Biochemist: A cysteine sits among the helices that form the binding site on our target, an HTH luxR-type domain-containing protein from Oscillospiraceae.

The target sequence, possibly one domain of that protein, is: MEPRTLEELYRRYAGELYLYAYSLCQNEAQAQDLTAEAFCRALLALDGADAGWRSWLYKVCRNLWLDQVRRSRRLAPEPPGPELAAEGDVLEELLQEERRRAVYRAVQALSPVDREIVTLHYYGGLSLKEAGEAMGLTPGAARTLLCRARKKLKSRLEGQI

The starting 63-residue minibinder is: DDDDDDDEELKRLYRKLKRLFKAMLSVEFFFSKTGGDKEIEDKLIRFLIKQMEKAIKKIKKLR

Structure prediction before any mutation:
């Protein structure tokens, strides 16, 4: 009877829905778009009751994909039905390169504060303002911090690459 | 008119809501690809969820 929290809903359904969306479109960015759109529609349309969340998410995600296919010049094959997600991380199919590993090591070598602003902004997709809010910083302080973190990251990468 | 201003604000808030959700997915992609610290990932996800909750409250207030 109690409404489920946004955190519970995200953690239960987001990964599953992403894998389904990816199975439809075979494109990481498009799968993210489909997943976000379907999930956000559900958050605004459904009551706290949970009975239809999974089926609603799948239906909306599939319909959104079909609409995108119809707008293209050629029709794609019919999408498959819902599939059980593989237990592995399908995103591991996106190969890592030595440059990406060097960047990761350089980011891990940053101070916790520098690492946080870089992670939120570059990898979390937050605007500088949003990343600053996450860290309790004014926009000016966030800009200064990001600038310093970028210089440290660049220096480390030049020494390693 | 006030209704026109609310409609633009609703569109802006909805776009923000989607951007925050995509940011959560991007955070998970980063930590999965780079083997990042799970505790840091969880803190970022929970923060993004809080921002989404604020946006949802504003959207429902305007509807």
């Amino acid at each position: 009877m109690e409404p489920r929290t946004l955190e519970e809903l995200y953690r239960r359904y987001a990964g599953e829905l992403y894998l389904y969306a990816y199975s439809l479109c075979q494109n990481e960015a498009q799968a993210q778009d489909l997943t976000a759109e379907a999930f956000c529609r559900a958050l605004l349309a459904l009551d706290g009751a949970d009975a239809g969340w999974r089926s609603w998410l799948y239906k909306v995600c599939r319909n959104l994909w079909l609409d995108q296919v119809r707008r293209s010049r050629r029709l794609a094959p019919e999408p498959p039905g819902p599939e059980l997600a593989a237990e592995g991380d399908v995103l591991e199919e996106l190969l890592q390169e030595e440059r990406r590993r060097a960047v990761y090591r350089a980011v891990q070598a940053l101070s916790p504060v520098d690492r946080e602003i870089v992670t939120l902004h570059y990898y979390g997709g937050l605007s500088l303002k949003e990343a600053g809010e996450a860290m309790g910083l004014t926009p000016g302080a966030a800009r200064t911090l990001l600038c310093r973190a970028r210089k440290k990251l660049k220096s480390r990468l030049e020494g390693q690459i | 008119d006030d209704d026109d201003d609310d409609d633009e604000e609703l569109k802006r808030l909805y776009r923000k809501l989607k951007r925050l959700f995509k940011a959560m997915l991007s955070v998970e992609f980063f930590f999965s690809k780079t083997g990042g610290d799970k505790e840091i990932e969880d803190k970022l996800i929970r923060f993004l969820i809080k921002q989404m909750e604020k946006a949802i409250k504003k959207i429902k207030k305007l509807r």

How do they meet?

Structural biologist: All structures and outcomes here are computed rather than measured, so real binding may differ. That cysteine, target C40, lies against Y14, L17 and K18 of the binder's first helix, which continues past target Y10 toward Y18. The binder's second helix meets target L6, E7, R11, L43 and L44.

Biochemist: Is predicted binding preserved, improved or reduced following L17→Y + M52→W?

Structural biologist: Reduced, so the start remains the current lead. Binder Y17 hydrogen-bonds to the backbone of target A36 and C40 but loses leucine's contact with L44. In the second helix, W52 reaches beyond target L6 to Y10 and L43. The binder shifts, perhaps to accommodate the larger rings.

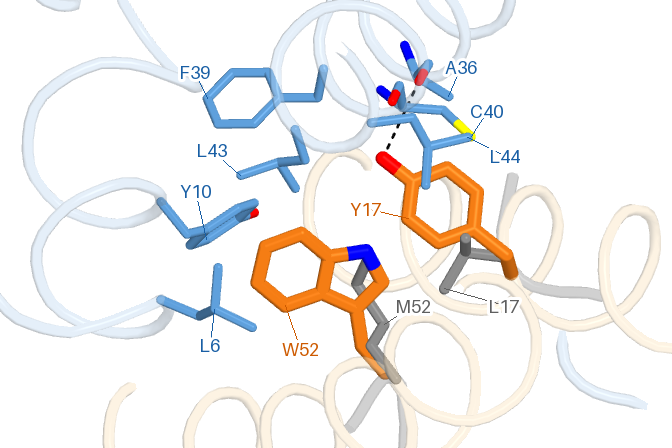
L17→Y + M52→W near target L6, Y10, A36 and C40, with old side chains gray, new ones orange and target residues blue. Throughout, dashed lines are the polar contacts of just the one model drawn; only those that persist from model to model count as bonds in the text.

Biochemist: Does K18→H + L20→K + A23→N, all in the first helix, represent an improvement?

Structural biologist: No, a predicted regression. Histidine hydrogen-bonds to target E37 where lysine forms a salt bridge, and losing that charge pairing may matter. Binder positions 20 and 23 have no stable target contact before or after.

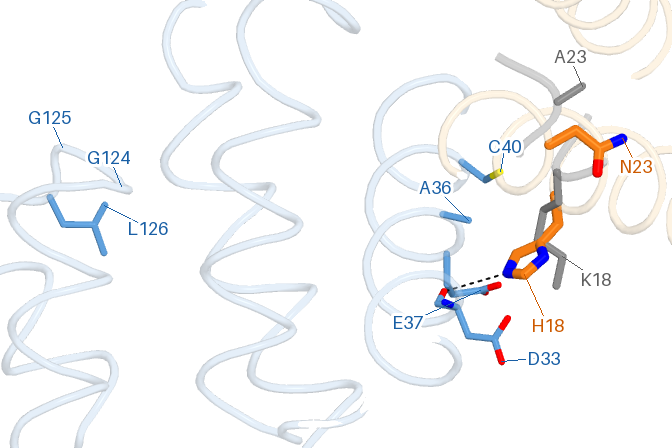
K18→H and A23→N, shown with target D33, A36, E37 and C40.

Biochemist: Can you tell me whether Y14→N + F29→Q + R46→Y damages the interface?

Structural biologist: No, binding is expected to hold, in an altered pose. Binder N14 gives up tyrosine's contacts with target E37 and C40. Q29 trades ring packing for hydrogen bonds to target Y18 and Q32, while Y46, in the second helix, removes a positive charge near target R11. Gains and losses may cancel.

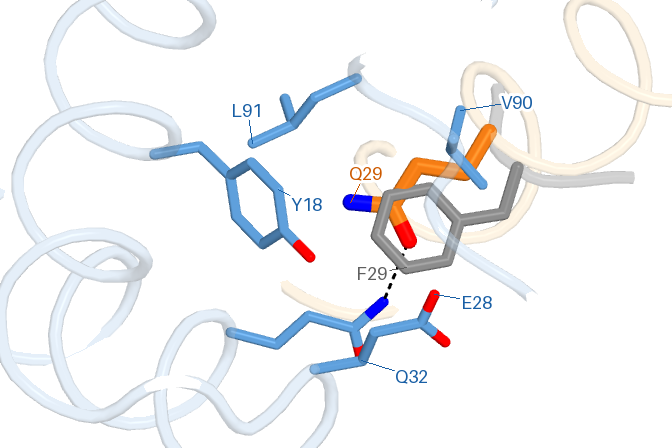
F29→Q beside target Y18, E28 and Q32.

Biochemist: Does L17→V + F29→Y give better affinity than the current lead has?

Structural biologist: No, far poorer predicted affinity. The shorter valine keeps target C40 but loses L44. Binder Y29 leaves target Y18 and only grazes E28, E93 and R100 as the binder moves. Both positions lose packing, which plausibly explains the drop.

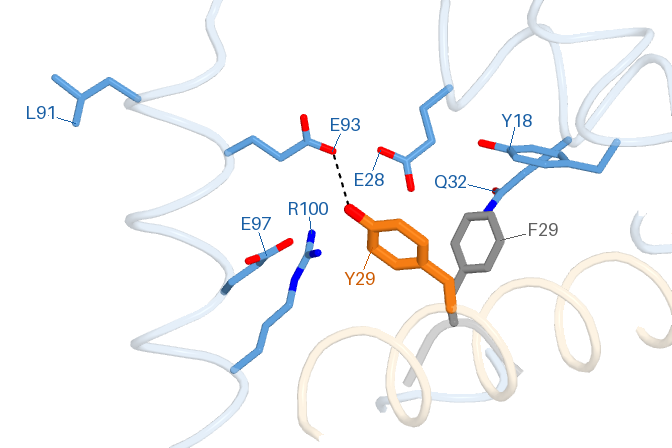
F29→Y with target Y18, E28, E93 and R100.

Biochemist: Does Y14→F + G36→F strengthen binding?

Structural biologist: No, modelled binding stays about the same. Without its hydroxyl, binder position 14 loses the hydrogen bond to target E37, but the ring keeps its packing and adds target R41. In the binder's loop, F36 meets target Q108 and R115, yet the pair brings no net benefit.

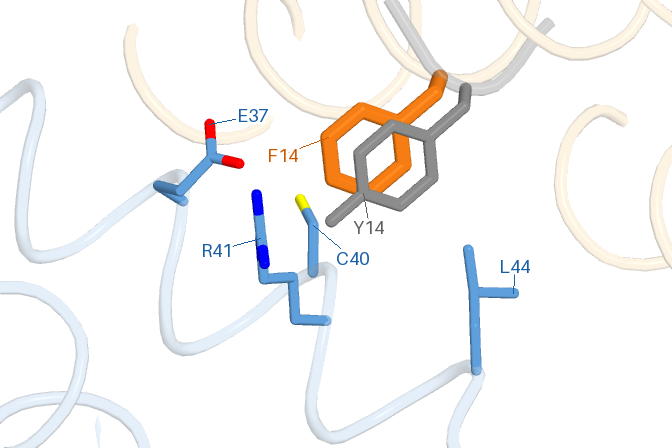
Y14→F among target E37, C40, R41 and L44.

Biochemist: Is binding preserved, improved or reduced with G36→I + I49→K?

Structural biologist: Greatly reduced in the prediction, with no reliable placement of the binder. In the current lead, second-helix I49 rests against target L6 and E7. A charge may be unwelcome beside that leucine, though the loop replacement could also contribute.

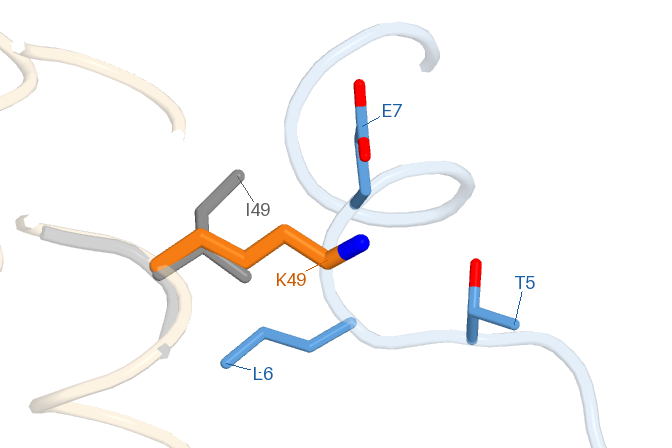
I49→K laid onto the earlier design's pose, near target T5, L6 and E7.

Biochemist: Is the Y14→I + L25→A design an improvement?

Structural biologist: No, a computed regression. Binder I14 keeps only a slight touch on target L44, and A25, further along the first helix, loses leucine's packing against target Q32 and T35. The smaller side chains probably leave these surfaces poorly covered.

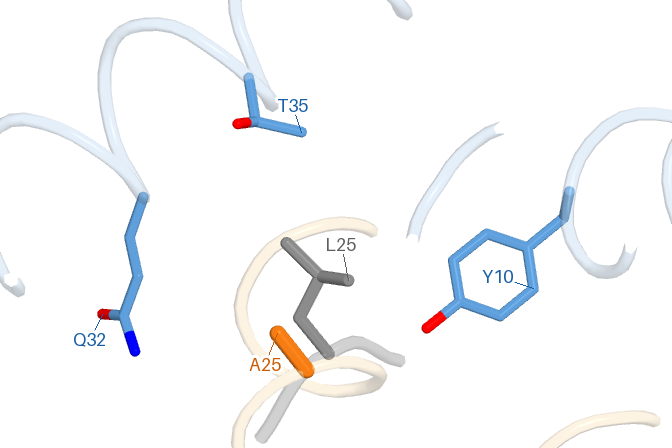
L25→A near target Y10, Q32 and T35.

Biochemist: Would M24→H + F29→Y + K33→N damage the interface?

Structural biologist: Yes, binding is expected to suffer badly, and no dependable pose emerges. These first-helix replacements add polarity where M24 meets target Y10 and F29 meets target Y18; binder K33 has no regular partner to lose. Both designs with Y29 fare very poorly, casting suspicion on its hydroxyl without isolating it.

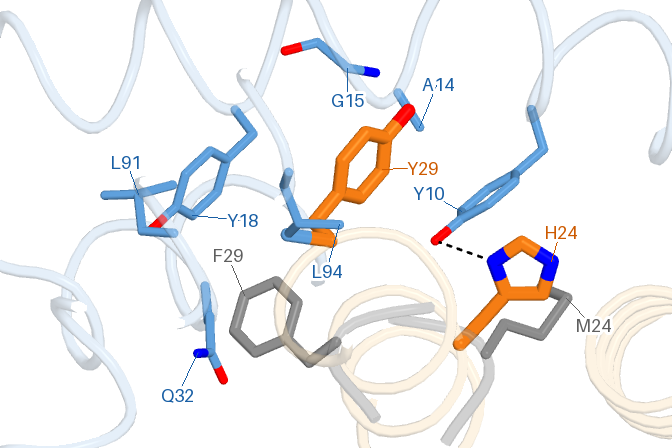
F29→Y and M24→H with target Y10, Y18 and Q32.

Biochemist: Does Y14→W + L25→I give better affinity than the current lead?

Structural biologist: No, poorer predicted affinity. Tryptophan covers target E37, C40, R41 and L44, without tyrosine's hydrogen bond. Binder I25 loses target Q32 and T35, as alanine does, suggesting that leucine's shape matters as well as its hydrophobicity.

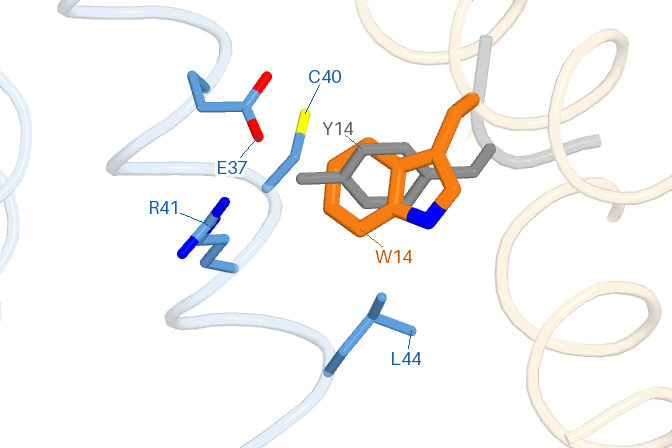
Y14→W among target E37, C40, R41 and L44.

Biochemist: Does L20→K + I45→V strengthen binding?

Structural biologist: No, modelled binding gets weaker. Binder position 20 still has no lasting target contact, while second-helix V45 settles against target Y10, which isoleucine only brushes. The contacts don't explain this loss.

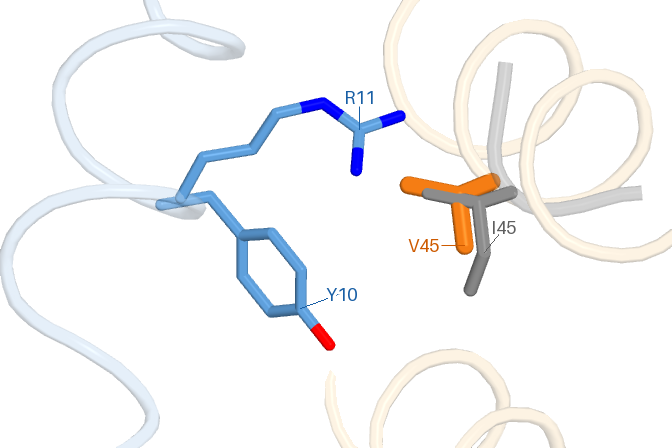
I45→V beside target Y10 and R11.

Biochemist: Following S32→A + T34→V + E53→V, is binding preserved, improved or reduced?

Structural biologist: Predicted binding is improved, and all three replacements carry forward into the current lead. In the second helix, V53 keeps target L6 and adds P3, which binder I49 also reaches as the pose adjusts. Valine plausibly suits this nonpolar patch better than glutamate. A32 and V34, late in the first helix, make no stable target contact but may contribute indirectly.

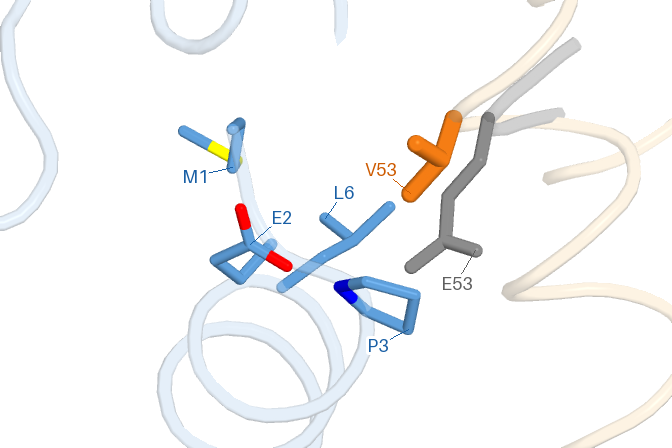
E53→V near target M1, E2, P3 and L6.

Biochemist: Does L17→K + F29→P improve on that?

Structural biologist: No, it is a large predicted regression, with no trustworthy pose. Lysine puts a charge where leucine covers target C40 and L44. Proline removes the ring lying against target Y18 and Q32 and may distort the binder's helix.

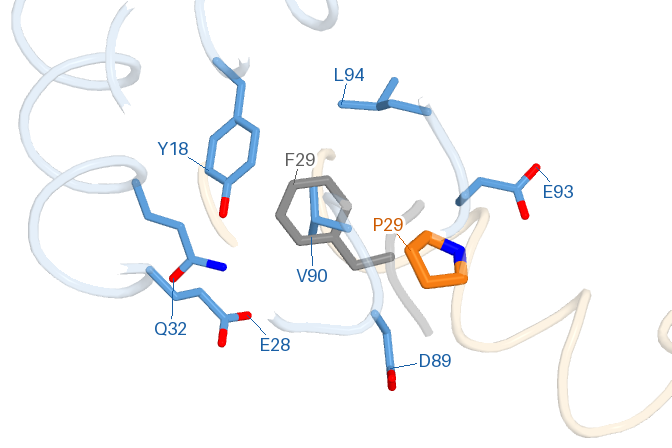
F29→P with target Y18, Q32, V90 and L94.

Biochemist: Can you tell me whether K22→I + D42→M + I45→M harms the interface?

Structural biologist: No, binding is expected to hold, and the current lead stays. First-helix I22 loses the salt bridge to target D33 but lies against Q32 and A36, while binder K18 picks up D33, perhaps compensating. In the second helix, M42 gives up the salt bridge to target R11, and M45 keeps target Y10.

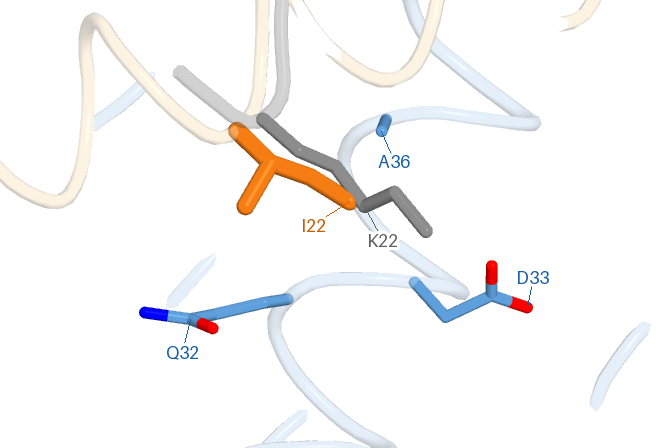
K22→I beside target Q32, D33 and A36.

Biochemist: Does Y14→F + K22→L + K57→Y offer better affinity than the current lead?

Structural biologist: No, about equal computed affinity. F14 again trades its hydrogen bond for contact with target R41. L22 meets target Q32 and A36, leaving the D33 salt bridge to binder K18. Second-helix Y57 loses lysine's faint contact with target M1.

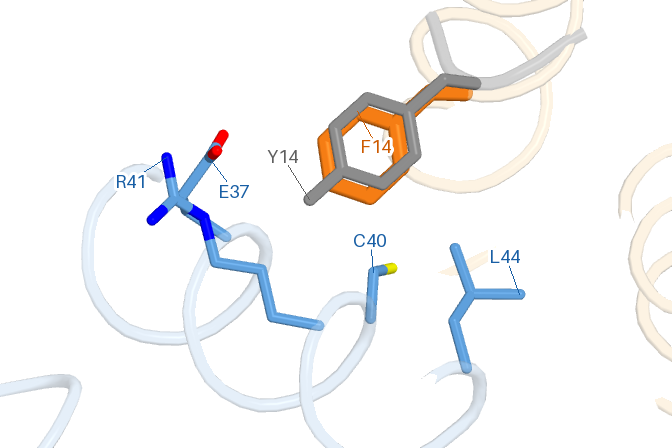
Y14→F beside target E37, C40, R41 and L44.

Biochemist: Does F21→M + L25→F + K33→R strengthen binding?

Structural biologist: No, predicted binding weakens. Midway along the first helix, M21 keeps target Y10, A36 and F39 but loses T35. Binder F25 adds target A14, and R33 skims target V90 and E93. Flexible methionine may fill the site less well than a ring, or F25 may be too bulky.

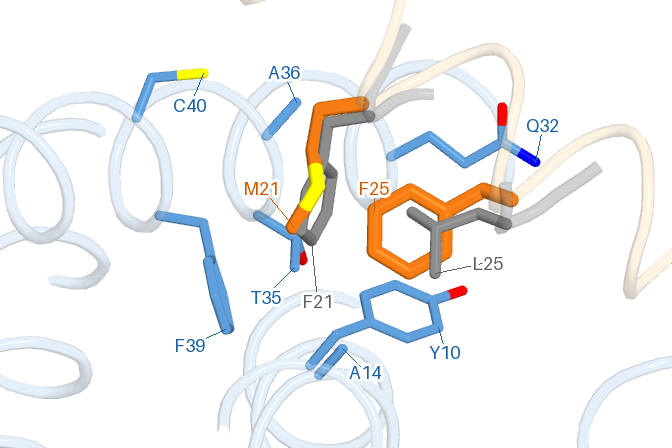
F21→M and L25→F among target Y10, A14, T35, A36 and F39.

Biochemist: Is binding preserved, improved or reduced after Y14→F + E28→T?

Structural biologist: Improved in the prediction, so both replacements join the current lead. First-helix T28 keeps a hydrogen bond to target Y10 with a shorter, uncharged side chain, and binder L25 gains a backbone hydrogen bond to the same tyrosine. F14 packs as before. Its earlier designs are neutral, which points toward T28, though that replacement isn't isolated.

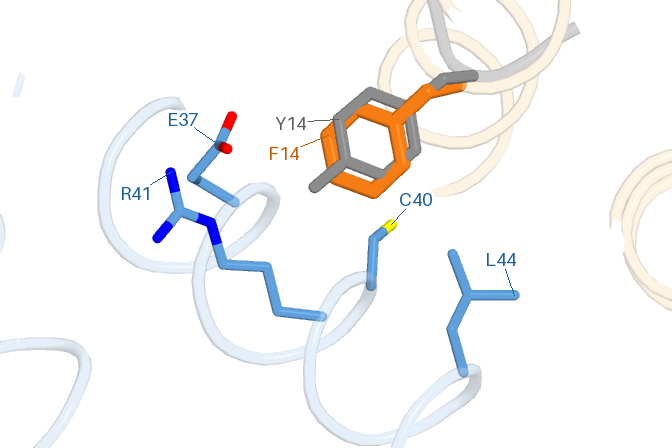
Y14→F with target E37, C40, R41 and L44.

Biochemist: Does L17→E + I59→V represent an improvement?

Structural biologist: No, a large computed regression. E17 scarcely reaches target C40, second-helix V59 scarcely reaches target L44, and the binder shifts. Leucine and isoleucine pack against those residues, so adding charge while trimming bulk probably undermines this hydrophobic patch.

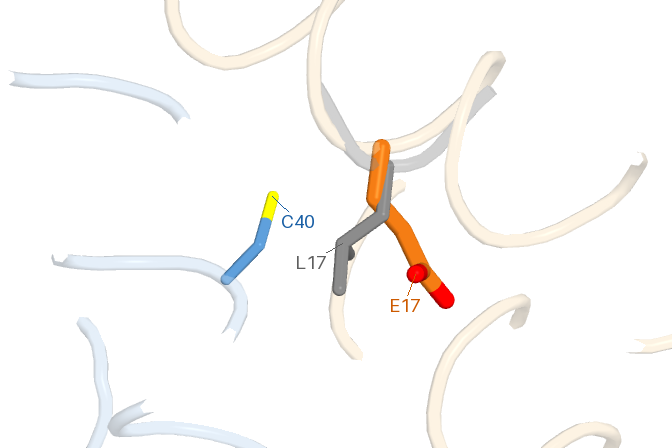
L17→E beside target C40.

Biochemist: Would D5→E + R12→K + R46→H damage the interface?

Structural biologist: No, binding is expected to hold, and the current lead is unchanged. First-helix positions 5 and 12 have no consistent target partners either way. H46 exchanges a salt bridge with target E7 for a hydrogen bond, a loss perhaps offset by less repulsion from target R11.

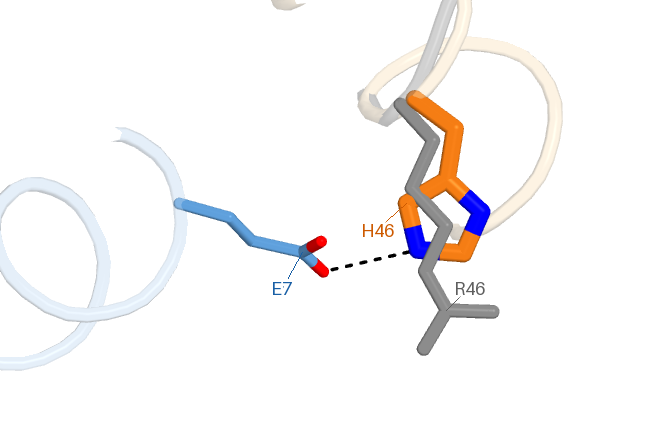
R46→H beside target E7.

Biochemist: Which design is best overall?

Structural biologist: The one carrying Y14→F + E28→T + S32→A + T34→V + E53→V. It is predicted to bind far better than the start, with a confidently modelled interface.

Its sequence is: DDDDDDDEELKRLFRKLKRLFKAMLSVTFFFAKVGGDKEIEDKLIRFLIKQMVKAIKKIKKLR

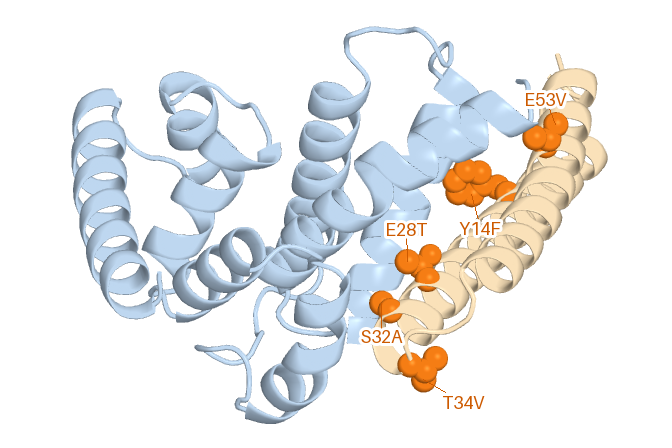
The whole final complex, with the target pale blue, the binder pale orange and side chains that differ from the start as orange spheres.

Biochemist: What does this target want from a binder?

Structural biologist: The predictions favor a closely fitted hydrophobic stripe along the first helix: F14 and L17 over target C40, F21 against target Y10 and F39, L25 against target Q32 and T35, and F29 against target Y18, V90 and L94. Alongside it they favor a small hydrogen-bonding residue, T28, at target Y10, and a positive K18 at target D33 and E37. On the second helix, nonpolar I49, M52 and V53 cover the target's P3 and L6 patch, while I56 and I59 cover target L44.

The salt bridges from binder positions 22, 42 and 46 appear negotiable, and position 14 tolerates some variety. Because the replacements come in groups, individual preferences remain inferences. Still, the predictions favor avoiding charge at binder positions 17 and 49, tyrosine or proline at 29, and changes of size or shape at 17, 21 and 25.